# Remodelling a Nanobody Interface, One Mutant at a Time

The target is a STAS/SEC14 domain-containing protein from Chloroflexota, and the binder is a nanobody of 120 residues. Both chains are numbered sequentially from their first residue, so the nanobody numbers do not follow an antibody scheme.

Target sequence: MTVTLTPTSLPYVYRMNWDANPDENDVRLAFIQIEERLNNSQKPVDIIVDITSNPRFPMRTTINGAARVNQHSMMGDWVVIGGNRAAQLIARSMNLFGKNNIYWYQTETEAFNHFEQNRKADGIR

Starting nanobody sequence: QVQLVESGGGLVQPGGSLRLSCAASGFTFRDHMLSWVRQAPGEGFEWVSSIRDDGRTVDGDSAKGRFTTSRDDAKNTLYLQMSNLQPEDTGVYYCATINMLEFSPDDVSWGQGTQVTVSS

The two are predicted to dock like this:
Amino acid sequence: MTVTLTPTSLPYVYRMNWDANPDENDVRLAFIQIEERLNNSQKPVDIIVDITSNPRFPMRTTINGAARVNQHSMMGDWVVIGGNRAAQLIARSMNLFGKNNIYWYQTETEAFNHFEQNRKADGIR
Amino acid sequence: QVQLVESGGGLVQPGGSLRLSCAASGFTFRDHMLSWVRQAPGEGFEWVSSIRDDGRTVDGDSAKGRFTTSRDDAKNTLYLQMSNLQPEDTGVYYCATINMLEFSPDDVSWGQGTQVTVSS
């Protein structure tokens, strides 16, 4: 109930809102919603992961869900907003998913700048 | 209270080896991911490696091929086996941990560090 997926002003970019303290089932349901969007997409989908509310959440379930979703051919970038620099250094281990597709910023403005730069460079989206 | 105590640093010649240890207490060790982070003099922090609660490791570019990270859940201890050390590896090495069952961005715990010096 506490992890929601909403569209953004950019096509194929969705925001994953972590506004409360989700349990394992909430997290699993959120990743099912992401997988449904990937299944119905003809272009790569990027996800903004918004943890600016400083939520408490089950990291093991989250890493496992992200790893499963990362196997989908339409999964693009994970762009995380929030957390402190120390947490970001440790969370780089999320690259255990076998992809270098996780980016970390402090603000939504920085995250949208990421997409503007990468989409222009790609010429695809 | 989470406590992390690094040891095993010292002075070593280029090409040498060291084994760092991080003794942990105050939490359920096997439910945590652990990491090594280093800071060279006058520089920022560099992530070295991480080891998950399931034992899988991820190495940073500086560690690949030379360093091995392991954990002993029975002894609540994280290890870093370093080989072929070079002057560029000089710095303070810290261990850090996060709870894999219940994570909050503000709850990363760090040790005090152990000094590694590589010089002729």

Everything below, structures and outcomes alike, was computed by a structure prediction model; none of it has been tested at the bench.

## The site

The nanobody sits on a target surface built from two helical stretches, Met59 to Ile63 and Arg85 to Phe97, and nearby loops that include Arg56, Phe57 and Pro58. Much of this surface is nonpolar (Met59, Ile63, Leu89, Ile90, Leu96, Phe97), but arginines punctuate it, notably Arg56 and Arg60.

In the starting design, CDR1 and CDR2 of the binder lie near target Arg60, Ser93 and Leu96. Binder Asp31 and Asp53 both form salt bridges with target Arg60, while binder Arg52 places a like charge close to it. CDR3 supplies most of the remaining contacts: Met100 packs against Met59, Arg60 and Ile63, Phe103 against Phe57 and Met59, and Glu102 pairs with target Arg56. This design was the first current lead.

## Mutant 1: I98R

Binder Ile98, in CDR3, made only a glancing contact with target Met59. The mutation I98R replaced it with a long, positively charged side chain. The mutant is predicted to bind much more weakly, and the current lead was kept. The model gave no reliable placement for Arg98, so its contacts cannot be read. A likely reason is that a charge is poorly suited to these largely nonpolar surroundings.

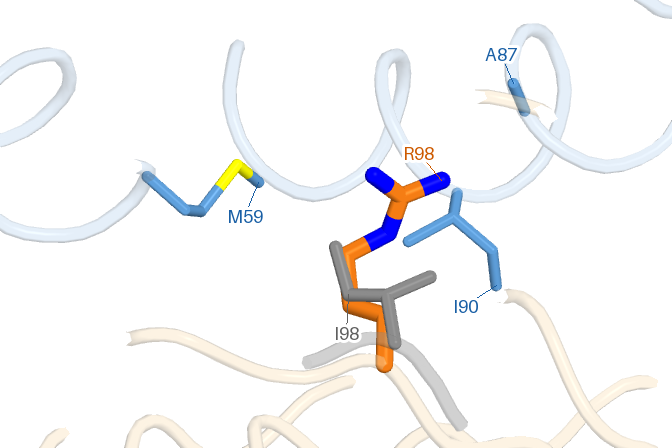
Close-up of I98R, with the old side chain in gray, the new one in orange and target residues Met59, Ala87 and Ile90 in blue. The close-ups each come from a single predicted structure, whose polar contacts are dashed; the text follows the consensus of the predictions, so the two can differ.

## Mutant 2: L101D

Binder Leu101, also in CDR3, lightly touched target Phe57, Pro58, Met59 and Arg60. L101D exchanged a nonpolar side chain for an acidic one. The predicted effect is close to neutral, and the mutation was not carried forward. Asp101 formed a salt bridge with target Arg60, as its negative charge would allow, yet this new contact brought no clear predicted gain.

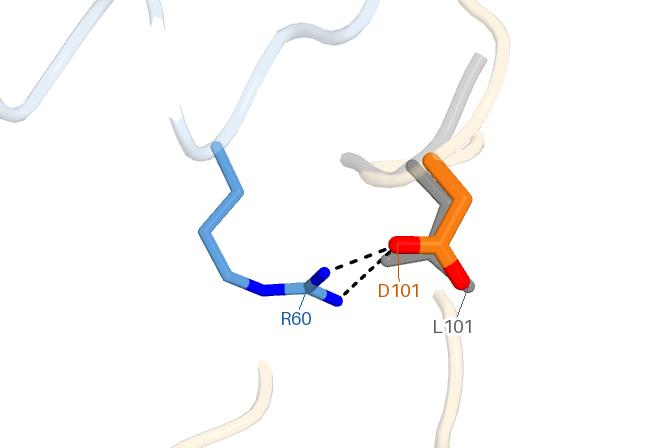
Close-up of L101D beside target Arg60.

## Mutant 3: F103E

Binder Phe103 packed on target Phe57 and Met59, and its backbone hydrogen-bonded to the backbone of Phe57. F103E put a negative charge in place of the aromatic ring. The predicted effect is strongly negative, and the current lead stood. No dependable pose was returned. Probably the loss of a large nonpolar side chain facing nonpolar neighbours matters here.

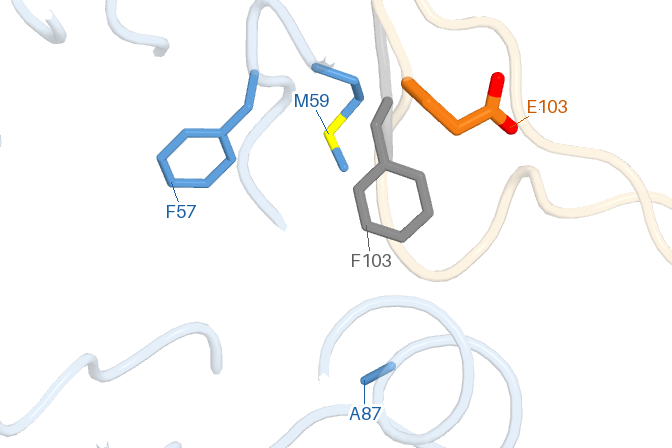
Close-up of F103E, with target Phe57, Met59 and Ala87.

## Mutant 4: S35Q + D53N + F103E

Three mutations were made in the current lead. Binder Ser35 (CDR1) grazed target Ile90, Asp53 (CDR2) held a salt bridge with target Arg60, and Phe103 made the contacts described above. This mutant heavily underperforms in silico and was set aside. Its interface could not be modelled reliably. F103E alone had already been predicted to be very damaging, so the result says little about S35Q or D53N.

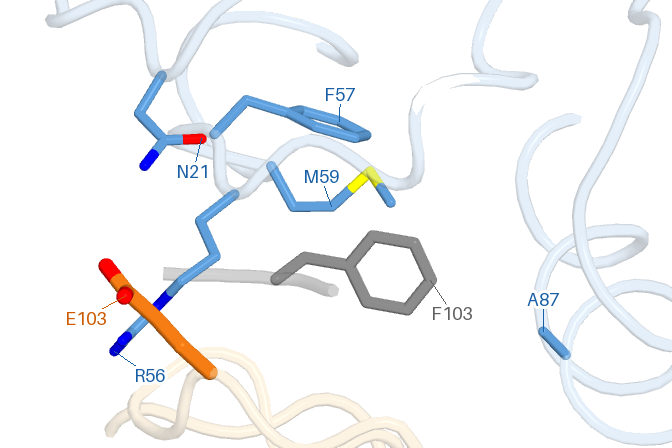
Close-up of F103E from the triple mutant, laid onto the earlier design's pose, with target Asn21, Arg56, Phe57, Met59 and Ala87.

## Mutant 5: S50L + V58S + M100Y

Here two CDR2 positions and one in CDR3 changed together. Ser50 brushed target Ile90 and Ser93, Val58 packed on Leu96, and Met100 packed on Met59, Arg60 and Ile63 while its backbone bonded with those of Met59 and Arg60. The combination is expected to hurt binding badly, and the current lead did not change. The new contacts remain unknown. V58S trades a nonpolar side chain for a polar one, which may contribute, but the three effects cannot be separated.

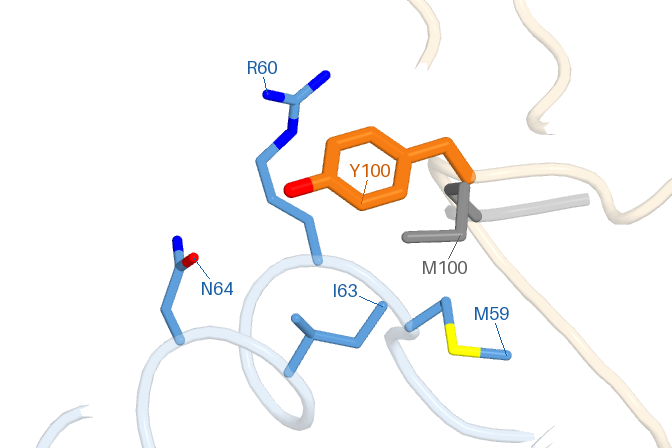
Close-up of M100Y, with target Met59, Arg60, Ile63 and Asn64.

## Mutant 6: H32Y + N99S + L101D

L101D returned, now with H32Y in CDR1 and N99S in CDR3. His32 had no steady contact with the target, Asn99 only skimmed Met59, and Leu101 made its light contacts as before. This mutant is predicted to bind more tightly, and all three mutations entered the current lead.

Tyr32 still had no steady target contact and Ser99 still only skimmed Met59. Asp101 now made a backbone-to-backbone hydrogen bond with Met59. Elsewhere, binder Met33 gained packing on Leu96 and Phe97, and Ser35 on Leu89. Since L101D alone was nearly neutral, the gain seems to depend on the combination, though the contacts do not show how.

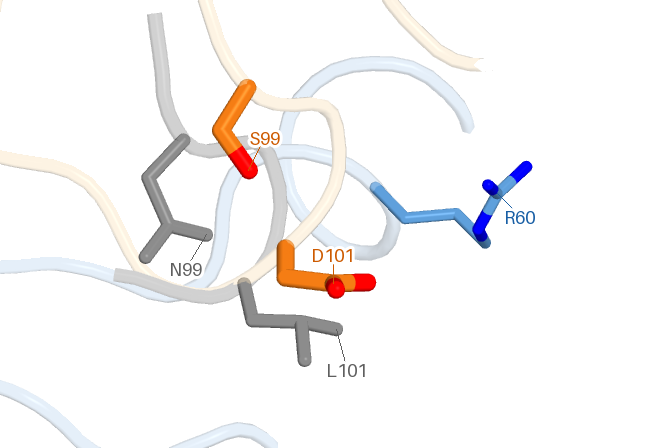
Close-up of L101D and N99S, with target Arg60.

## Mutant 7: M33L + R52M + I98T

In the updated lead, binder Met33 and Arg52 both packed on target Leu96 and Phe97, and Ile98 packed on Leu89 and Ile90. All three were replaced. The mutant is predicted to bind far more weakly, so none was retained.

Leu33 merely grazed Ile90 and Ser93, Met52 packed on Ile63 and Leu96, and Thr98 kept Ile90 but not Leu89. The backbone bond from Asp101 to Met59 also disappeared. Thinner nonpolar packing is a plausible cause, but no single mutation can be blamed.

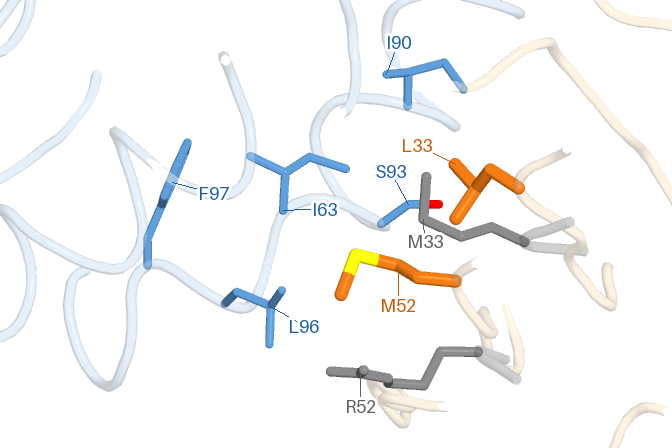
Close-up of M33L and R52M, with target Ile63, Ile90, Ser93, Leu96 and Phe97.

## Mutant 8: R52V + M100V + E102F

Binder Arg52 packed on target Leu96 and Phe97. Met100 packed on Arg60, Ile63 and Phe97 and shared a backbone bond with Arg60, and Glu102 packed on Arg56. With all three changed, the predicted effect is strongly negative, and the current lead was unaltered. No trustworthy pose emerged. Valine is shorter than either arginine or methionine, so reach may have been lost at positions 52 and 100, but the effect of each change is unresolved.

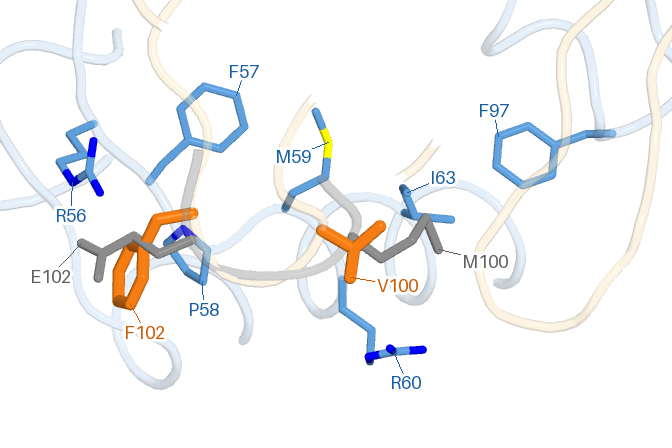
Close-up of M100V and E102F, with target Arg56, Phe57, Pro58, Met59, Arg60, Ile63 and Phe97.

## Mutant 9: R56Q + A96N + D101L

Binder Arg56, in CDR2, packed on target Leu96 and its side chain hydrogen-bonded to that residue's backbone. Ala96 barely met Leu89, and Asp101 made its backbone bond with Met59. The triple mutant underperforms in silico, and the current lead remained in place.

Gln56 and Asn96 had no steady target contact, while Leu101 fell back to light touches on Phe57, Pro58, Met59 and Arg60. Binder Met33 lost its packing on Leu96 and Phe97. The shorter, uncharged Gln56 may explain part of the decline, although the mutations were not tested apart.

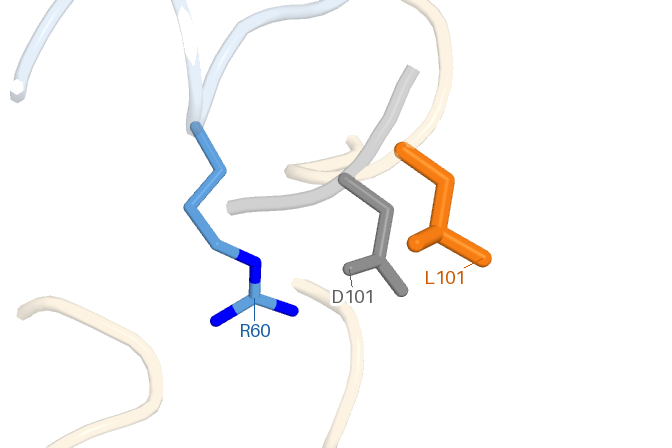
Close-up of D101L beside target Arg60.

## Mutant 10: M33I

This single mutation replaced binder Met33, which packed on target Leu96 and Phe97, with another nonpolar residue. M33I is predicted to bind more tightly and became part of the current lead. Ile33 packed on the same two residues. The nonpolar character of the contact was preserved, but the contact pattern does not explain why isoleucine should be better.

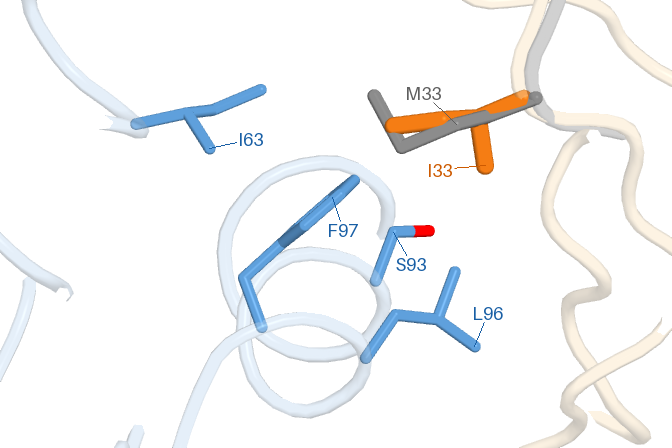
Close-up of M33I, with target Ile63, Ser93, Leu96 and Phe97.

## Mutant 11: F103S + D106N + D107N

Three CDR3 residues changed. Phe103 packed on target Met59 and Ile90 and kept its backbone bond with Phe57, Asp106 hydrogen-bonded to Asn54, and Asp107 formed a salt bridge with target Arg56. The mutant is expected to bind much more weakly, and the current lead held. Its contacts could not be assigned. The set removed both an aromatic ring and two negative charges near an arginine; either loss could matter.

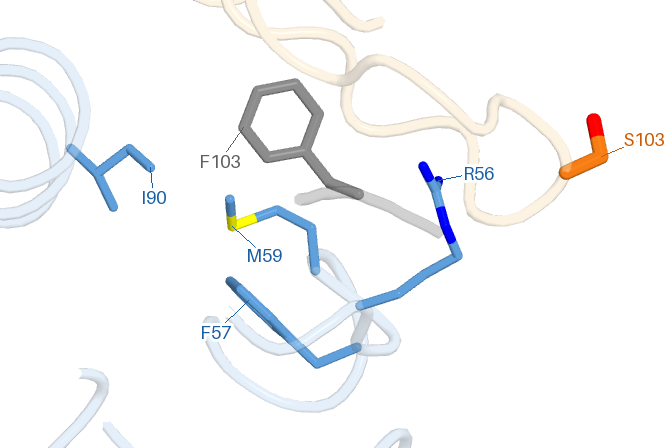
Close-up of F103S, laid onto the earlier design's pose, with target Arg56, Phe57, Met59 and Ile90.

## Mutant 12: R52D + P105R + D106E

Binder Arg52 packed on target Leu96 and Phe97, Pro105 on Asn54 and Ile90, and Asp106 hydrogen-bonded to Asn54. The predicted effect of changing all three is strongly negative, and none was kept. The model offered no firm pose. R52D substitutes a short acidic side chain for a long basic one beside nonpolar residues, a likely but unproven contributor.

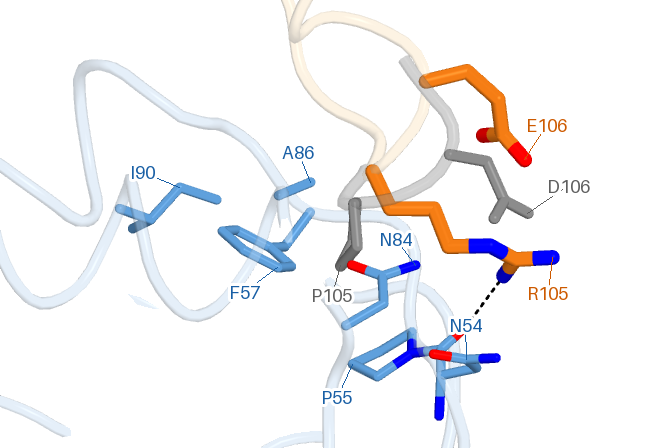
Close-up of P105R and D106E, with target Asn54, Pro55, Phe57, Asn84, Ala86 and Ile90.

## Mutant 13: R52K + E102K + S104G

Binder Arg52 still packed on target Leu96 and Phe97, while Glu102 and Ser104 packed on Arg56. This trio outperforms the current lead in silico, and all three mutations were carried forward.

Lys52 kept both of its predecessor's partners, consistent with its being another long, basic side chain. Lys102 formed a backbone bond with Met59, and Gly104 formed one with Phe57, while the similar bonds from Asp101 and Phe103 were lost. Binder Arg56 gained a hydrogen bond to the backbone of Asn95. Which mutation produced the improvement is not known.

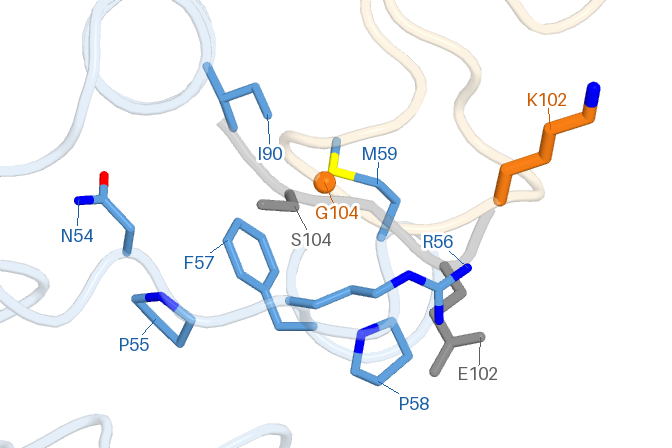
Close-up of S104G and E102K, with target Asn54, Pro55, Arg56, Phe57, Pro58, Met59 and Ile90.

## Mutant 14: F103I

Binder Phe103 now packed on target Arg56, Phe57 and Pro58. F103I kept a nonpolar side chain but removed the ring. It is predicted to bind more weakly, and phenylalanine stayed in the current lead. Ile103 still packed on Arg56 and Phe57 but no longer on Pro58, and binder Ile98 lost Met59. The smaller, non-aromatic side chain probably fills this spot less well.

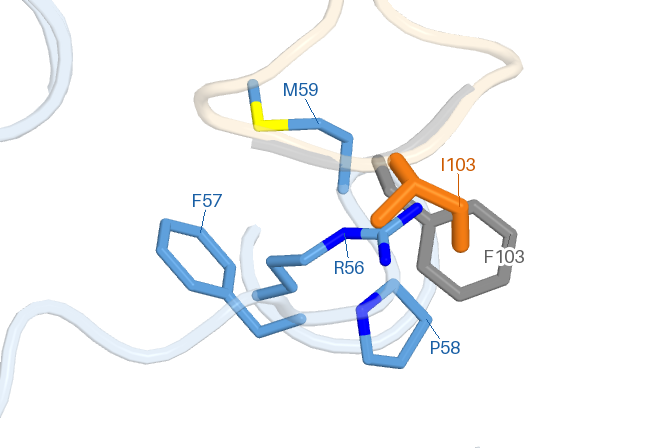
Close-up of F103I, with target Arg56, Phe57, Pro58 and Met59.

## Mutant 15: D31E + I98D + F103Y

Binder Asp31 held its salt bridge with target Arg60, Ile98 packed on Met59, Leu89 and Ile90, and Phe103 packed as in the preceding comparison. Together the three mutations are expected to hurt severely, and the current lead was retained. No pose could be relied on. I98D places a charge against nonpolar residues, which is a likely problem; D31E and F103Y cannot be judged from this mutant.

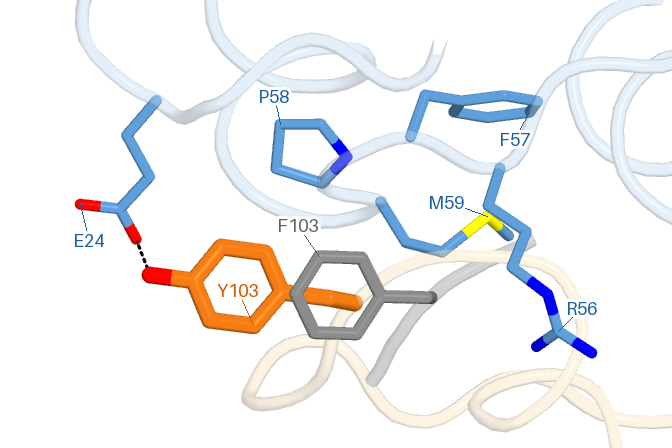
Close-up of F103Y, with target Glu24, Arg56, Phe57, Pro58 and Met59.

## Mutant 16: K52L + I98A + G104N

Binder Lys52 packed on target Leu96 and Phe97, Ile98 on Met59, Leu89 and Ile90, and Gly104 made its backbone bond with Phe57. The mutant is predicted to bind far more weakly, leaving the current lead unchanged.

The binder shifted on the target. Leu52 and Ala98 made only faint contacts, Asn104 packed on Arg56, and Ile33 lost Leu96 and Phe97. Asp53 regained a salt bridge with target Arg60, evidently without compensating. Alanine's small size may have weakened packing at position 98, but the shared outcome cannot be divided.

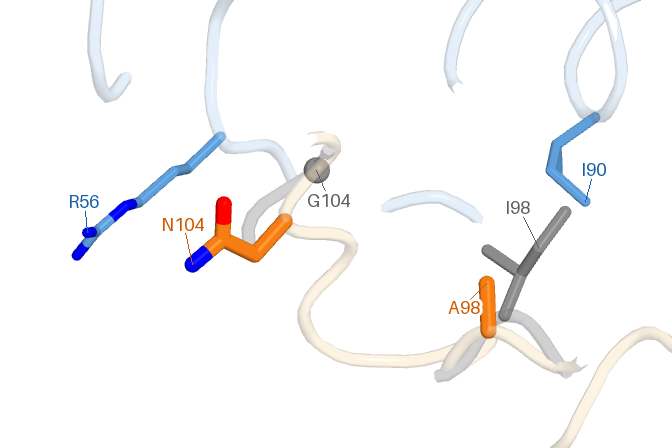
Close-up of G104N and I98A, with the old binder laid onto the new pose and target Arg56 and Ile90 drawn.

## The final design

The best design was therefore the lead established by mutant 13. It carries H32Y, M33I, R52K, N99S, L101D, E102K and S104G, and is predicted to bind far more tightly than the starting design.

Final nanobody sequence: QVQLVESGGGLVQPGGSLRLSCAASGFTFRDYILSWVRQAPGEGFEWVSSIKDDGRTVDGDSAKGRFTTSRDDAKNTLYLQMSNLQPEDTGVYYCATISMDKFGPDDVSWGQGTQVTVSS

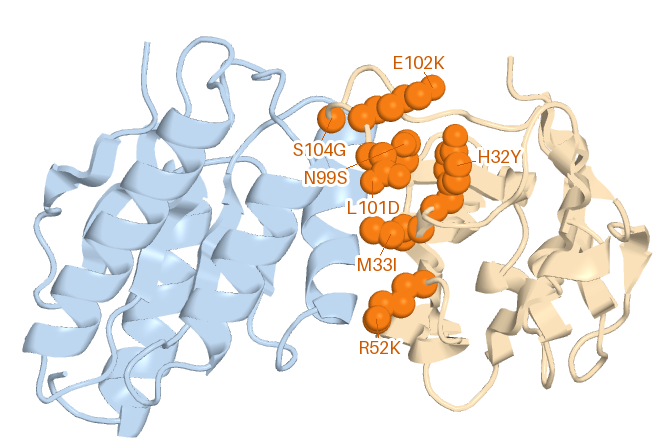
The whole final complex, with the target in pale blue, the binder in pale orange and side chains that differ from the start as orange spheres.

## What this target wants from a binder

The predictions favor a nonpolar core framed by well-placed charges. Position 103 gives the clearest lesson: phenylalanine suits the surface around target Arg56, Phe57 and Pro58, whereas glutamate and isoleucine each lowered the prediction on their own. Position 98 favors isoleucine against Met59, Leu89 and Ile90. Arginine there was very unfavorable alone, and groups containing threonine, aspartate or alanine also fared badly.

At position 33, isoleucine is preferred to methionine for packing on Leu96 and Phe97. Position 52 appears to want a long, basic side chain against the same pair, and lysine is the best supported, though every change there was made in company. Methionine at position 100 is worth keeping for its contacts with Arg60, Ile63 and Phe97; tyrosine and valine appeared only in failing groups.

Acidic residues suit the target's arginines: in the final model, Asp31 and Asp101 pair with Arg60, and Asp106 with Arg56. Still, a new salt bridge is no guarantee of improvement, as L101D alone showed. Binder Arg56 is also worth preserving for its bonds to the backbone of Asn95, Leu96 and Gly98. Above all, the predictions advise against placing charge at positions 98 and 103, or shrinking the side chains that fill the nonpolar surface.